Nanobody side chains against a Bacillota histidine kinase

The site on this histidine kinase from Bacillota posed a mixed chemical problem. Its largely helical surface carried acidic side chains near aliphatic and aromatic ones, so a binder had to cover oily groups without stranding charges away from water.

Target sequence: MDSIKLTLPTKPEYVSLARLTIASVANNMGFSIGDVEDLKVAVSEACTNALNHSKNTDTTYDLTYVVENNKLVFTVTDRGIGFEPETVAKPDLNGQQLGGFGLFIIKSLMDRVEIVSERGSGTSITMIKNLSTTHEI

Starting nanobody (VHH): QVQLVESGGALVQPGGSLRLSCAASGFTSPILMARWYRQAPGKEREWVAGMLIYSGSTSYEDSVKGRFTISRDDARNTVYLQMNSLKPEDTAVYYCNVISDGKYWGQGTQVTVSS

The two are predicted to dock like this:
Amino acid sequence: MDSIKLTLPTKPEYVSLARLTIASVANNMGFSIGDVEDLKVAVSEACTNALNHSKNTDTTYDLTYVVENNKLVFTVTDRGIGFEPETVAKPDLNGQQLGGFGLFIIKSLMDRVEIVSERGSGTSITMIKNLSTTHEI
Amino acid sequence: QVQLVESGGALVQPGGSLRLSCAASGFTSPILMARWYRQAPGKEREWVAGMLIYSGSTSYEDSVKGRFTISRDDARNTVYLQMNSLKPEDTAVYYCNVISDGKYWGQGTQVTVSS
């Protein structure tokens, strides 16, 4: 079980490192091109969530990529303002401010998403994508 | 009732062009992401192109980059795939896929590129 950890500055220009890292890891695991693109979108949205919800004193956020036999598990953790996950469960015309579109995209592209967030304590988003085709569509 | 209806598939000679359409109806939530996939005979369905609707960001599989363009007409709620410089290896059934309040697929439209 391999584990890769990044600590990234809370600046938009470093999101590409998360994207390049997940693309490299997922390609080595044998994910299809489409799945690699979905993983790149998911990690980008999770990193953007971390940036948008950071406090002024937060200078970094963390990524962890865990390579398991038939799945990739990756987690984006920030120490930002946090939120109550129920308020962003589905998109609507007014959902943009509550992290609605980004988190919903993540939930739609991944096989499983676990969100731990508490107001004032930050957010941890864990995303899981299975290598198999059992979750097609 | 949510529906995606693809159209525009045809028989075309190598070097030709086609524009595929994916008309979306019945959605009560915004469309957030649109994608095109294709499935050649005896092959698995493969991703071709994608668009994040809310940002306009696009991405393409390497073999179609520079030849295919994904786009959207907001007024008509329709997603397009403009296919130029078509090759025999582009022969496939093309499927539209969207992310909204769930994942949705169209029925597919046949593109055949041959002499």

All structures and outcomes were model predictions, and experiments might show different effects on binding. Residues are numbered sequentially along each chain, not by an antibody scheme. Every swap was made in the nanobody and compared with the incumbent, the best design up to that point.

At the start, the nanobody's CDR1 loop set Leu32 and Met33 against hydrophobic target residues and paired Arg35 with target Asp38. Tyr54 in CDR2 hydrogen-bonded to target Glu45, while framework Trp47 rested on target Ile33, Gly34 and Glu37.

1. Leu52→Met, in CDR2, ranked lower than the starting design, which remained the incumbent. Leucine had only grazed target Val41 and Glu45, whereas methionine packed against Val41. The closer contact did not explain the loss, though a flexible, unbranched chain may cost more to hold in place.

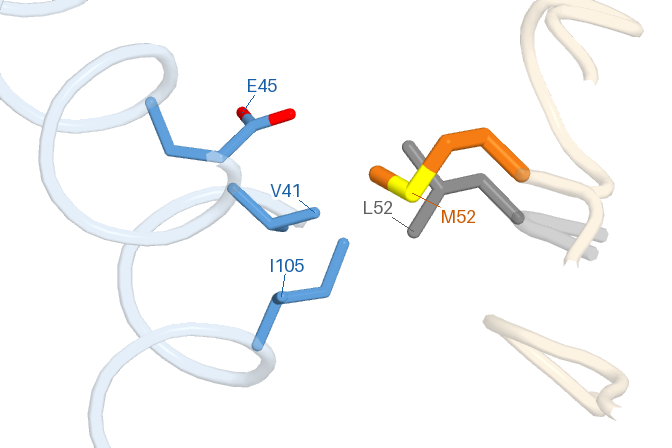
Leu52→Met near target Val41, Glu45 and Ile105, with the old side chain in gray, the new one in orange and target residues in blue. In every panel, a dashed line is a polar contact in that particular model; the description keeps to bonds found in a majority of the models.

2. Tyr54→Ser/Ser55→Arg, both in CDR2, gave a predicted gain and became the incumbent. Ser54 gave up tyrosine's hydrogen bond to target Glu45 and its packing on Ile105, keeping only faint contact with Phe101 and Ile105. Position 55, previously without a stable partner, now lay against Glu45 and formed a salt bridge with it. That charge pairing plausibly outweighed the missing ring, but the swaps were not tested separately.

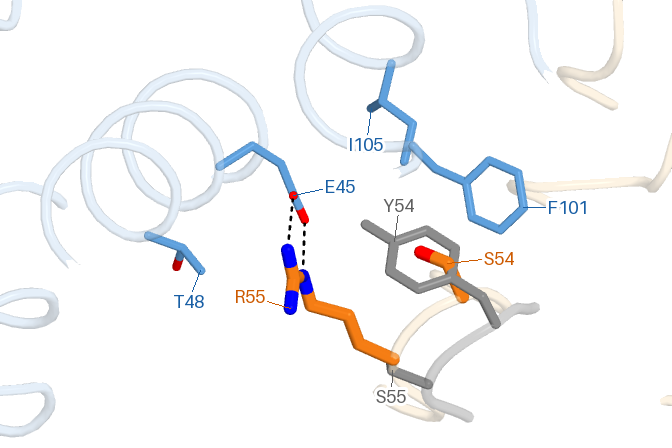
Tyr54→Ser/Ser55→Arg with target Glu45, Thr48, Phe101 and Ile105.

3. Arg35→His, in CDR1, brought a large predicted loss and was dropped. Arginine had formed a salt bridge with target Asp38, and the variant could not be placed on the target with confidence. Histidine is shorter and mostly neutral at physiological pH, so it probably could not replace that pairing.

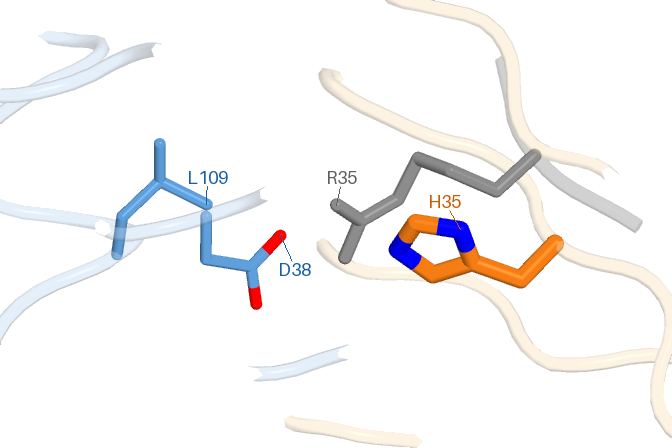
Arg35→His with target Asp38 and Leu109.

4. Asp101→Phe/Lys103→Ser, in CDR3, ranked far below the incumbent. The original residues had merely brushed target Phe104 and Ser108, respectively, yet the variant had no reliable binding pose. Such light contacts did not account for the result. Removing both charged side chains may have disturbed the loop itself.

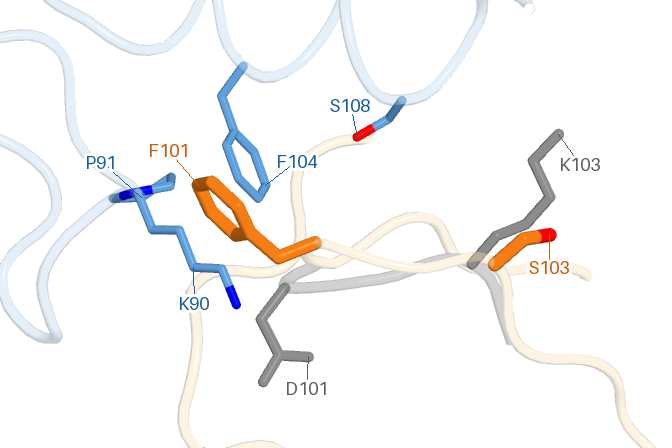
Asp101→Phe/Lys103→Ser laid onto the earlier design's pose, with target Lys90, Pro91, Phe104 and Ser108.

5. Ser100→Met, also in CDR3, ranked higher and was carried forward. Serine had skimmed target Phe104, and methionine did little more, lightly touching Pro91 as well. Elsewhere, nanobody Ser59 gained a hydrogen bond to target Glu37. With so little direct contact, the benefit may have come from a small adjustment of the loop or the pose.

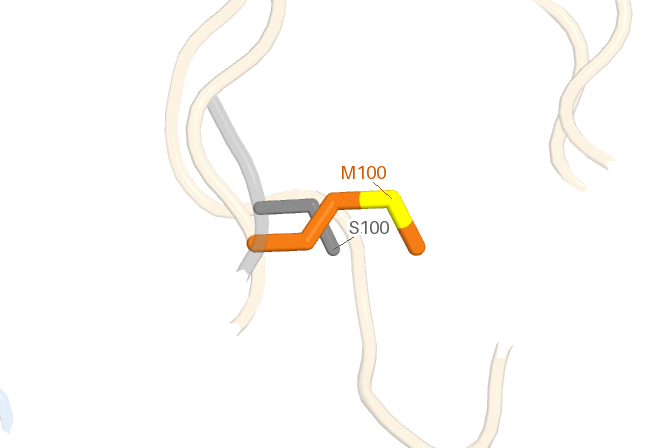
Ser100→Met, with no target residue close enough to be drawn.

6. Ile53→Val, in CDR2, left the ranking essentially unchanged, and the incumbent stayed. Neither side chain held a lasting contact with the target, consistent with one methyl group mattering little here. Nanobody Ile99 picked up packing on target Phe104 without any evident benefit.

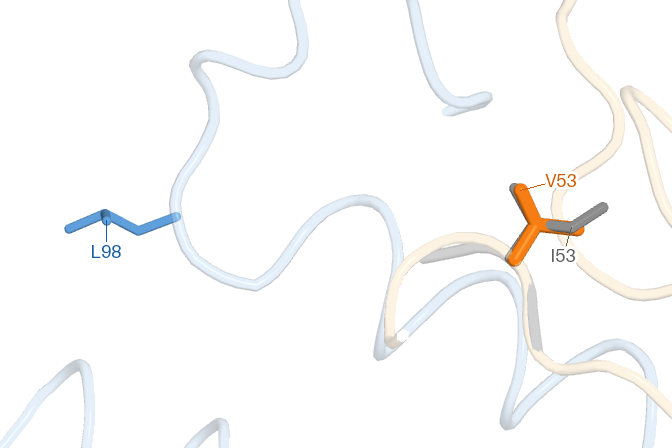
Ile53→Val with target Leu98.

7. Leu32→Gln, in CDR1, produced a predicted loss. Leucine had nestled against target Pro91, Phe101, Phe104 and Ile105, and glutamine retained only Phe101. Nanobody Pro30 also lost its packing on target Leu93, although Ile99 gained contact with Phe104. A polar amide was probably a poor match for this oily cluster, and leucine stayed.

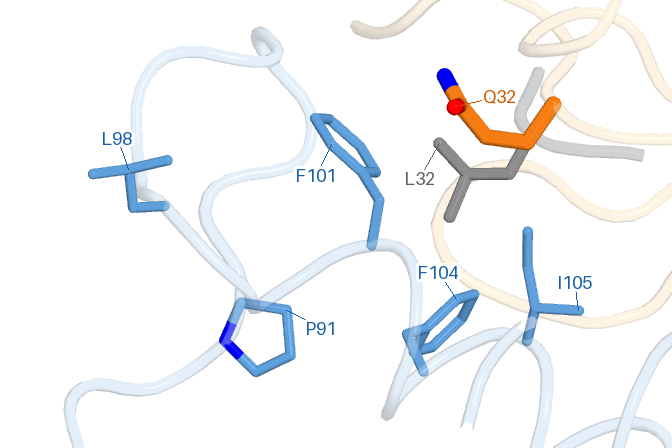
Leu32→Gln with target Pro91, Leu98, Phe101, Phe104 and Ile105.

8. Ser54→Tyr/Ser57→Thr, in CDR2, ranked higher and became the new incumbent. Where Ser54 had grazed target Leu98 and Ile105, the restored tyrosine hydrogen-bonded to Glu45 and packed on Glu45, Phe101 and Ile105. Position 57 had no stable contact before or after. Nanobody Leu52 gained packing on target Ile105, while Ser59 lost its bond to target Glu37. Tyrosine, offering a hydroxyl to the acid and a ring to the hydrophobic residues, was the likelier contributor, though it was not isolated. Its removal in trial 2 may therefore have been a cost hidden within a gain.

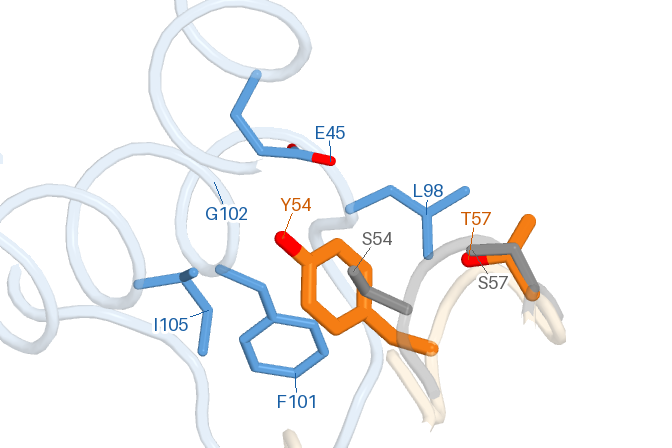
Ser54→Tyr/Ser57→Thr with target Glu45, Leu98, Phe101, Gly102 and Ile105.

9. Leu52→Asp caused a large predicted loss and was rejected. Leucine had packed on target Val41 and Ile105, whereas aspartate put a negative charge close to target Glu45. Nanobody Tyr54 also lost both its hydrogen bond and its packing with that glutamate. Repulsion and the loss of hydrophobic cover probably acted together.

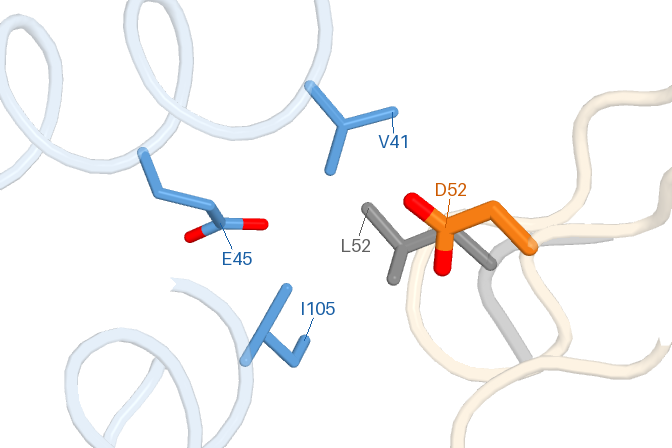
Leu52→Asp with target Val41, Glu45 and Ile105.

10. Leu32→Phe/Arg35→Lys, in CDR1, ranked below the incumbent. Phenylalanine kept leucine's contacts with target Phe101 and Phe104 but exchanged Ile105 for Leu93. Lysine preserved the salt bridge to target Asp38. The ring may have fitted less well, or lysine's amine may have been a poorer partner than arginine's broad guanidinium. The trial could not separate these possibilities.

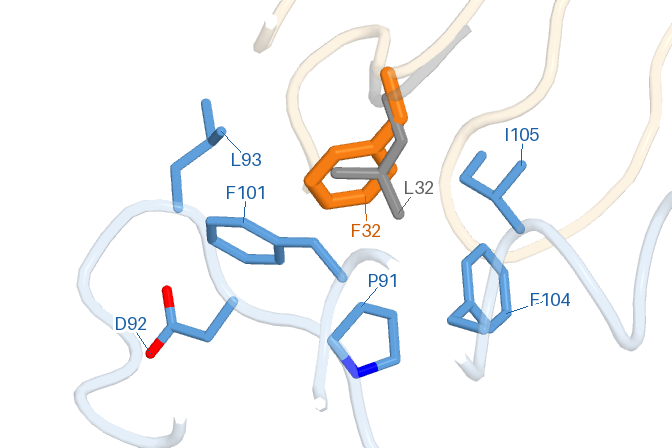
Leu32→Phe with target Pro91, Asp92, Leu93, Phe101, Phe104 and Ile105.

11. With Arg55→Lys/Ile99→Val, in CDR2 and CDR3, the predicted loss was large. Lysine still formed a salt bridge with target Glu45 but no longer packed against it. Ile99 had covered target Phe104, Ile105, Ser108 and Leu109, while the shorter valine only brushed the last two. Nanobody Leu52 lost target Ile105 as well. Both swaps were chemically conservative, yet each thinned the packing, which probably explained their joint cost.

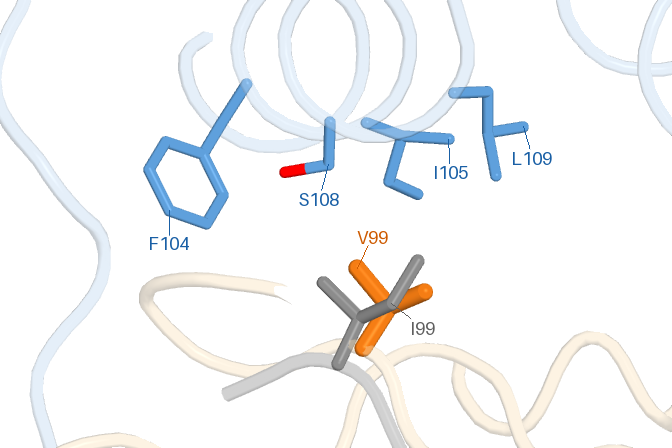
Ile99→Val with target Phe104, Ile105, Ser108 and Leu109.

12. Leu52→Phe/Tyr54→Pro, in CDR2, ranked far lower. Phe52 kept contact with target Val41 and Ile105 and added Glu45. Pro54, however, lost tyrosine's hydrogen bond to Glu45 and all its packing on the target. Proline also restricts the backbone and may have reshaped the loop, although the bulkier Phe52 could have shared the blame.

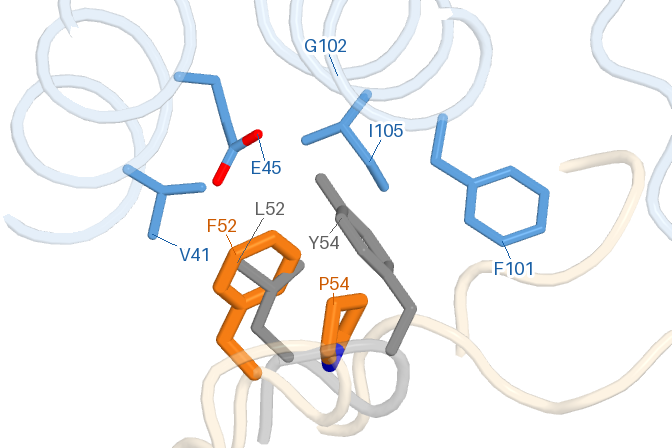
Leu52→Phe/Tyr54→Pro with target Val41, Glu45, Phe101, Gly102 and Ile105.

13. A predicted loss followed Leu52→Met/Lys103→Leu, in CDR2 and CDR3. Methionine held on to target Val41 but not Ile105. Lys103 had hydrogen-bonded to the backbone of target Ser108, which leucine, having no side-chain donor, only grazed. Met52 had already ranked lower by itself in trial 1, so the separate cost of replacing lysine remained uncertain.

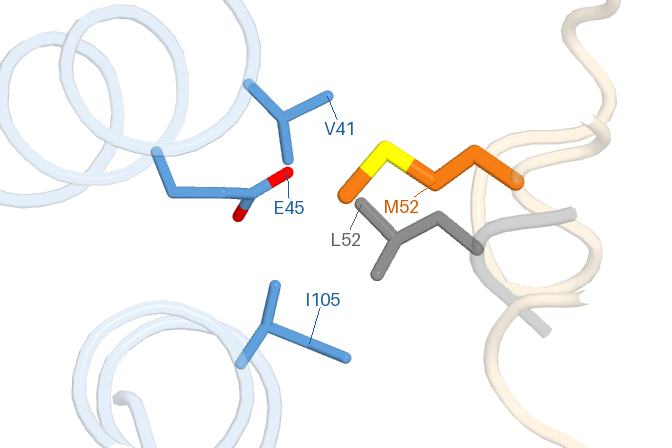
Leu52→Met with target Val41, Glu45 and Ile105.

14. Leu32→Arg/Met33→Glu, in CDR1, fell far below the incumbent. Leu32 had packed on target Phe101, Phe104 and Ile105, and Met33 on target Ile105 and Leu109. No dependable pose emerged for the variant. Burying charged groups against this nonpolar patch would be expected to carry a heavy cost in lost hydration.

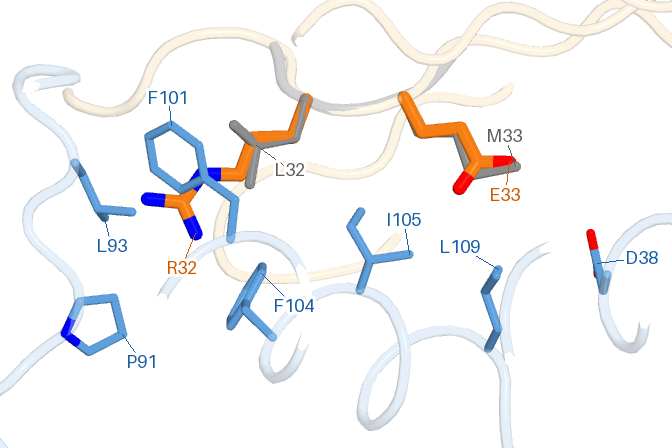
Leu32→Arg/Met33→Glu laid onto the earlier design's pose, with target Asp38, Pro91, Leu93, Phe101, Phe104, Ile105 and Leu109.

15. Met100→Trp, in CDR3, ranked lower, so methionine stayed. Both side chains made only glancing contact with target Phe104. The large indole added no packing, and the contacts did not show why methionine ranked above both serine and tryptophan.

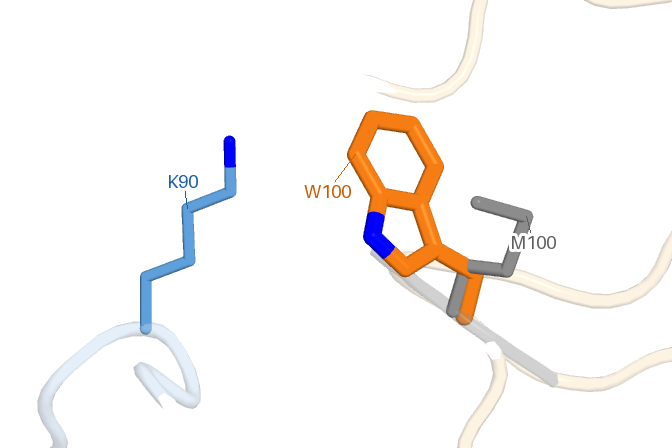
Met100→Trp with target Lys90.

16. Leu32→Phe/Met100→Trp, in CDR1 and CDR3, gave a large predicted loss. Phe32 packed on target Pro91, Phe101 and Phe104 but, as in trial 10, missed Ile105. Trp100 again just skimmed target Phe104. Nanobody Leu52 lost target Ile105, and Ile99 lost target Leu109. The drop exceeded that for Trp100 alone, suggesting that Phe32 added a cost in this background, perhaps by nudging other side chains off the helix.

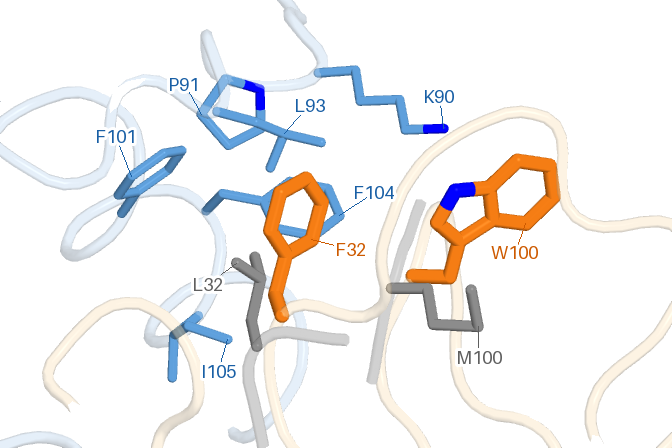
Leu32→Phe/Met100→Trp with target Lys90, Pro91, Leu93, Phe101, Phe104 and Ile105.

17. Pro30→Phe/Ile99→Leu, in CDR1 and CDR3, ranked far lower and was set aside. Proline had rested on target Leu93, while phenylalanine met target Phe101 instead. Leu99 kept target Phe104, Ile105 and Ser108 but lost Leu109. Either a CDR1 loosened by removing proline or the altered branching at position 99 could have contributed.

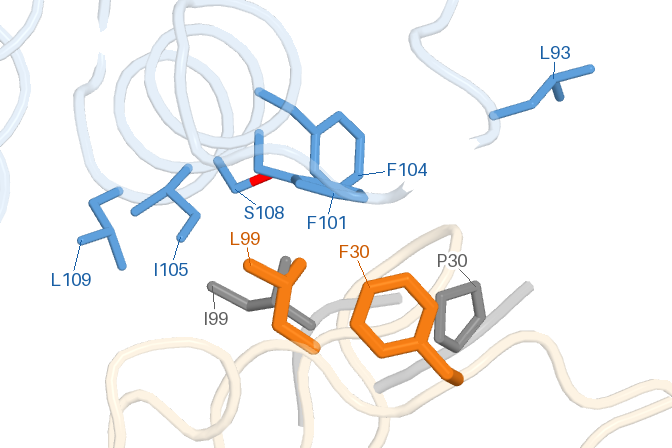
Pro30→Phe/Ile99→Leu with target Leu93, Phe101, Phe104, Ile105, Ser108 and Leu109.

The best design was the incumbent from trial 8. It ranked far above the start and had a confidently predicted interface. It differed from the start by Ser55→Arg/Ser57→Thr/Ser100→Met, with Tyr54 having been removed and then restored.

Final nanobody: QVQLVESGGALVQPGGSLRLSCAASGFTSPILMARWYRQAPGKEREWVAGMLIYRGTTSYEDSVKGRFTISRDDARNTVYLQMNSLKPEDTAVYYCNVIMDGKYWGQGTQVTVSS

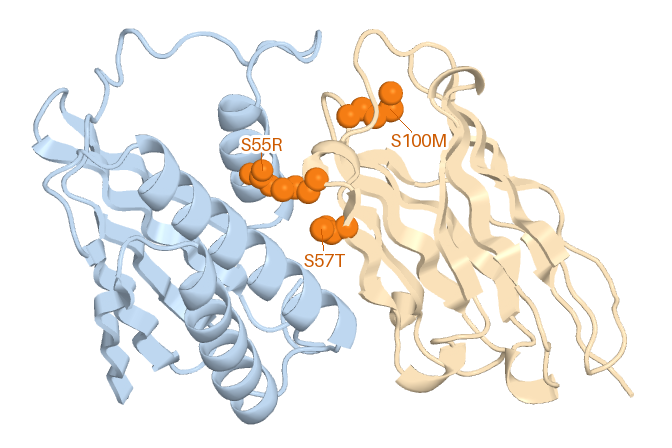
The whole final complex, with the target in pale blue, the nanobody in pale orange and side chains that differ from the start as orange spheres.

For this target, the predictions favored meeting the acids with arginine: nanobody Arg35 at target Asp38, and Arg55 at target Glu45, alongside the hydroxyl and ring of Tyr54. They favored well-fitted aliphatic side chains over target Val41, Phe101, Phe104, Ile105 and Leu109, supplied by nanobody Leu32, Met33, Leu52 and Ile99. Around these, nanobody Pro30 rested on target Leu93, Trp47 covered target Ile33, Gly34 and Glu37, and Lys103 bonded to the backbone of target Ser108, though none was tested alone. Methionine was preferred at nanobody position 100 for reasons the contacts left open.

The predictions disfavored an acid near target Glu45, histidine opposite target Asp38, and polar or charged groups on the hydrophobic patch. Variants that added aromatic bulk at nanobody positions 30, 32, 52 or 100, or put lysine in place of either arginine, also ranked lower, although most of these came with a second swap.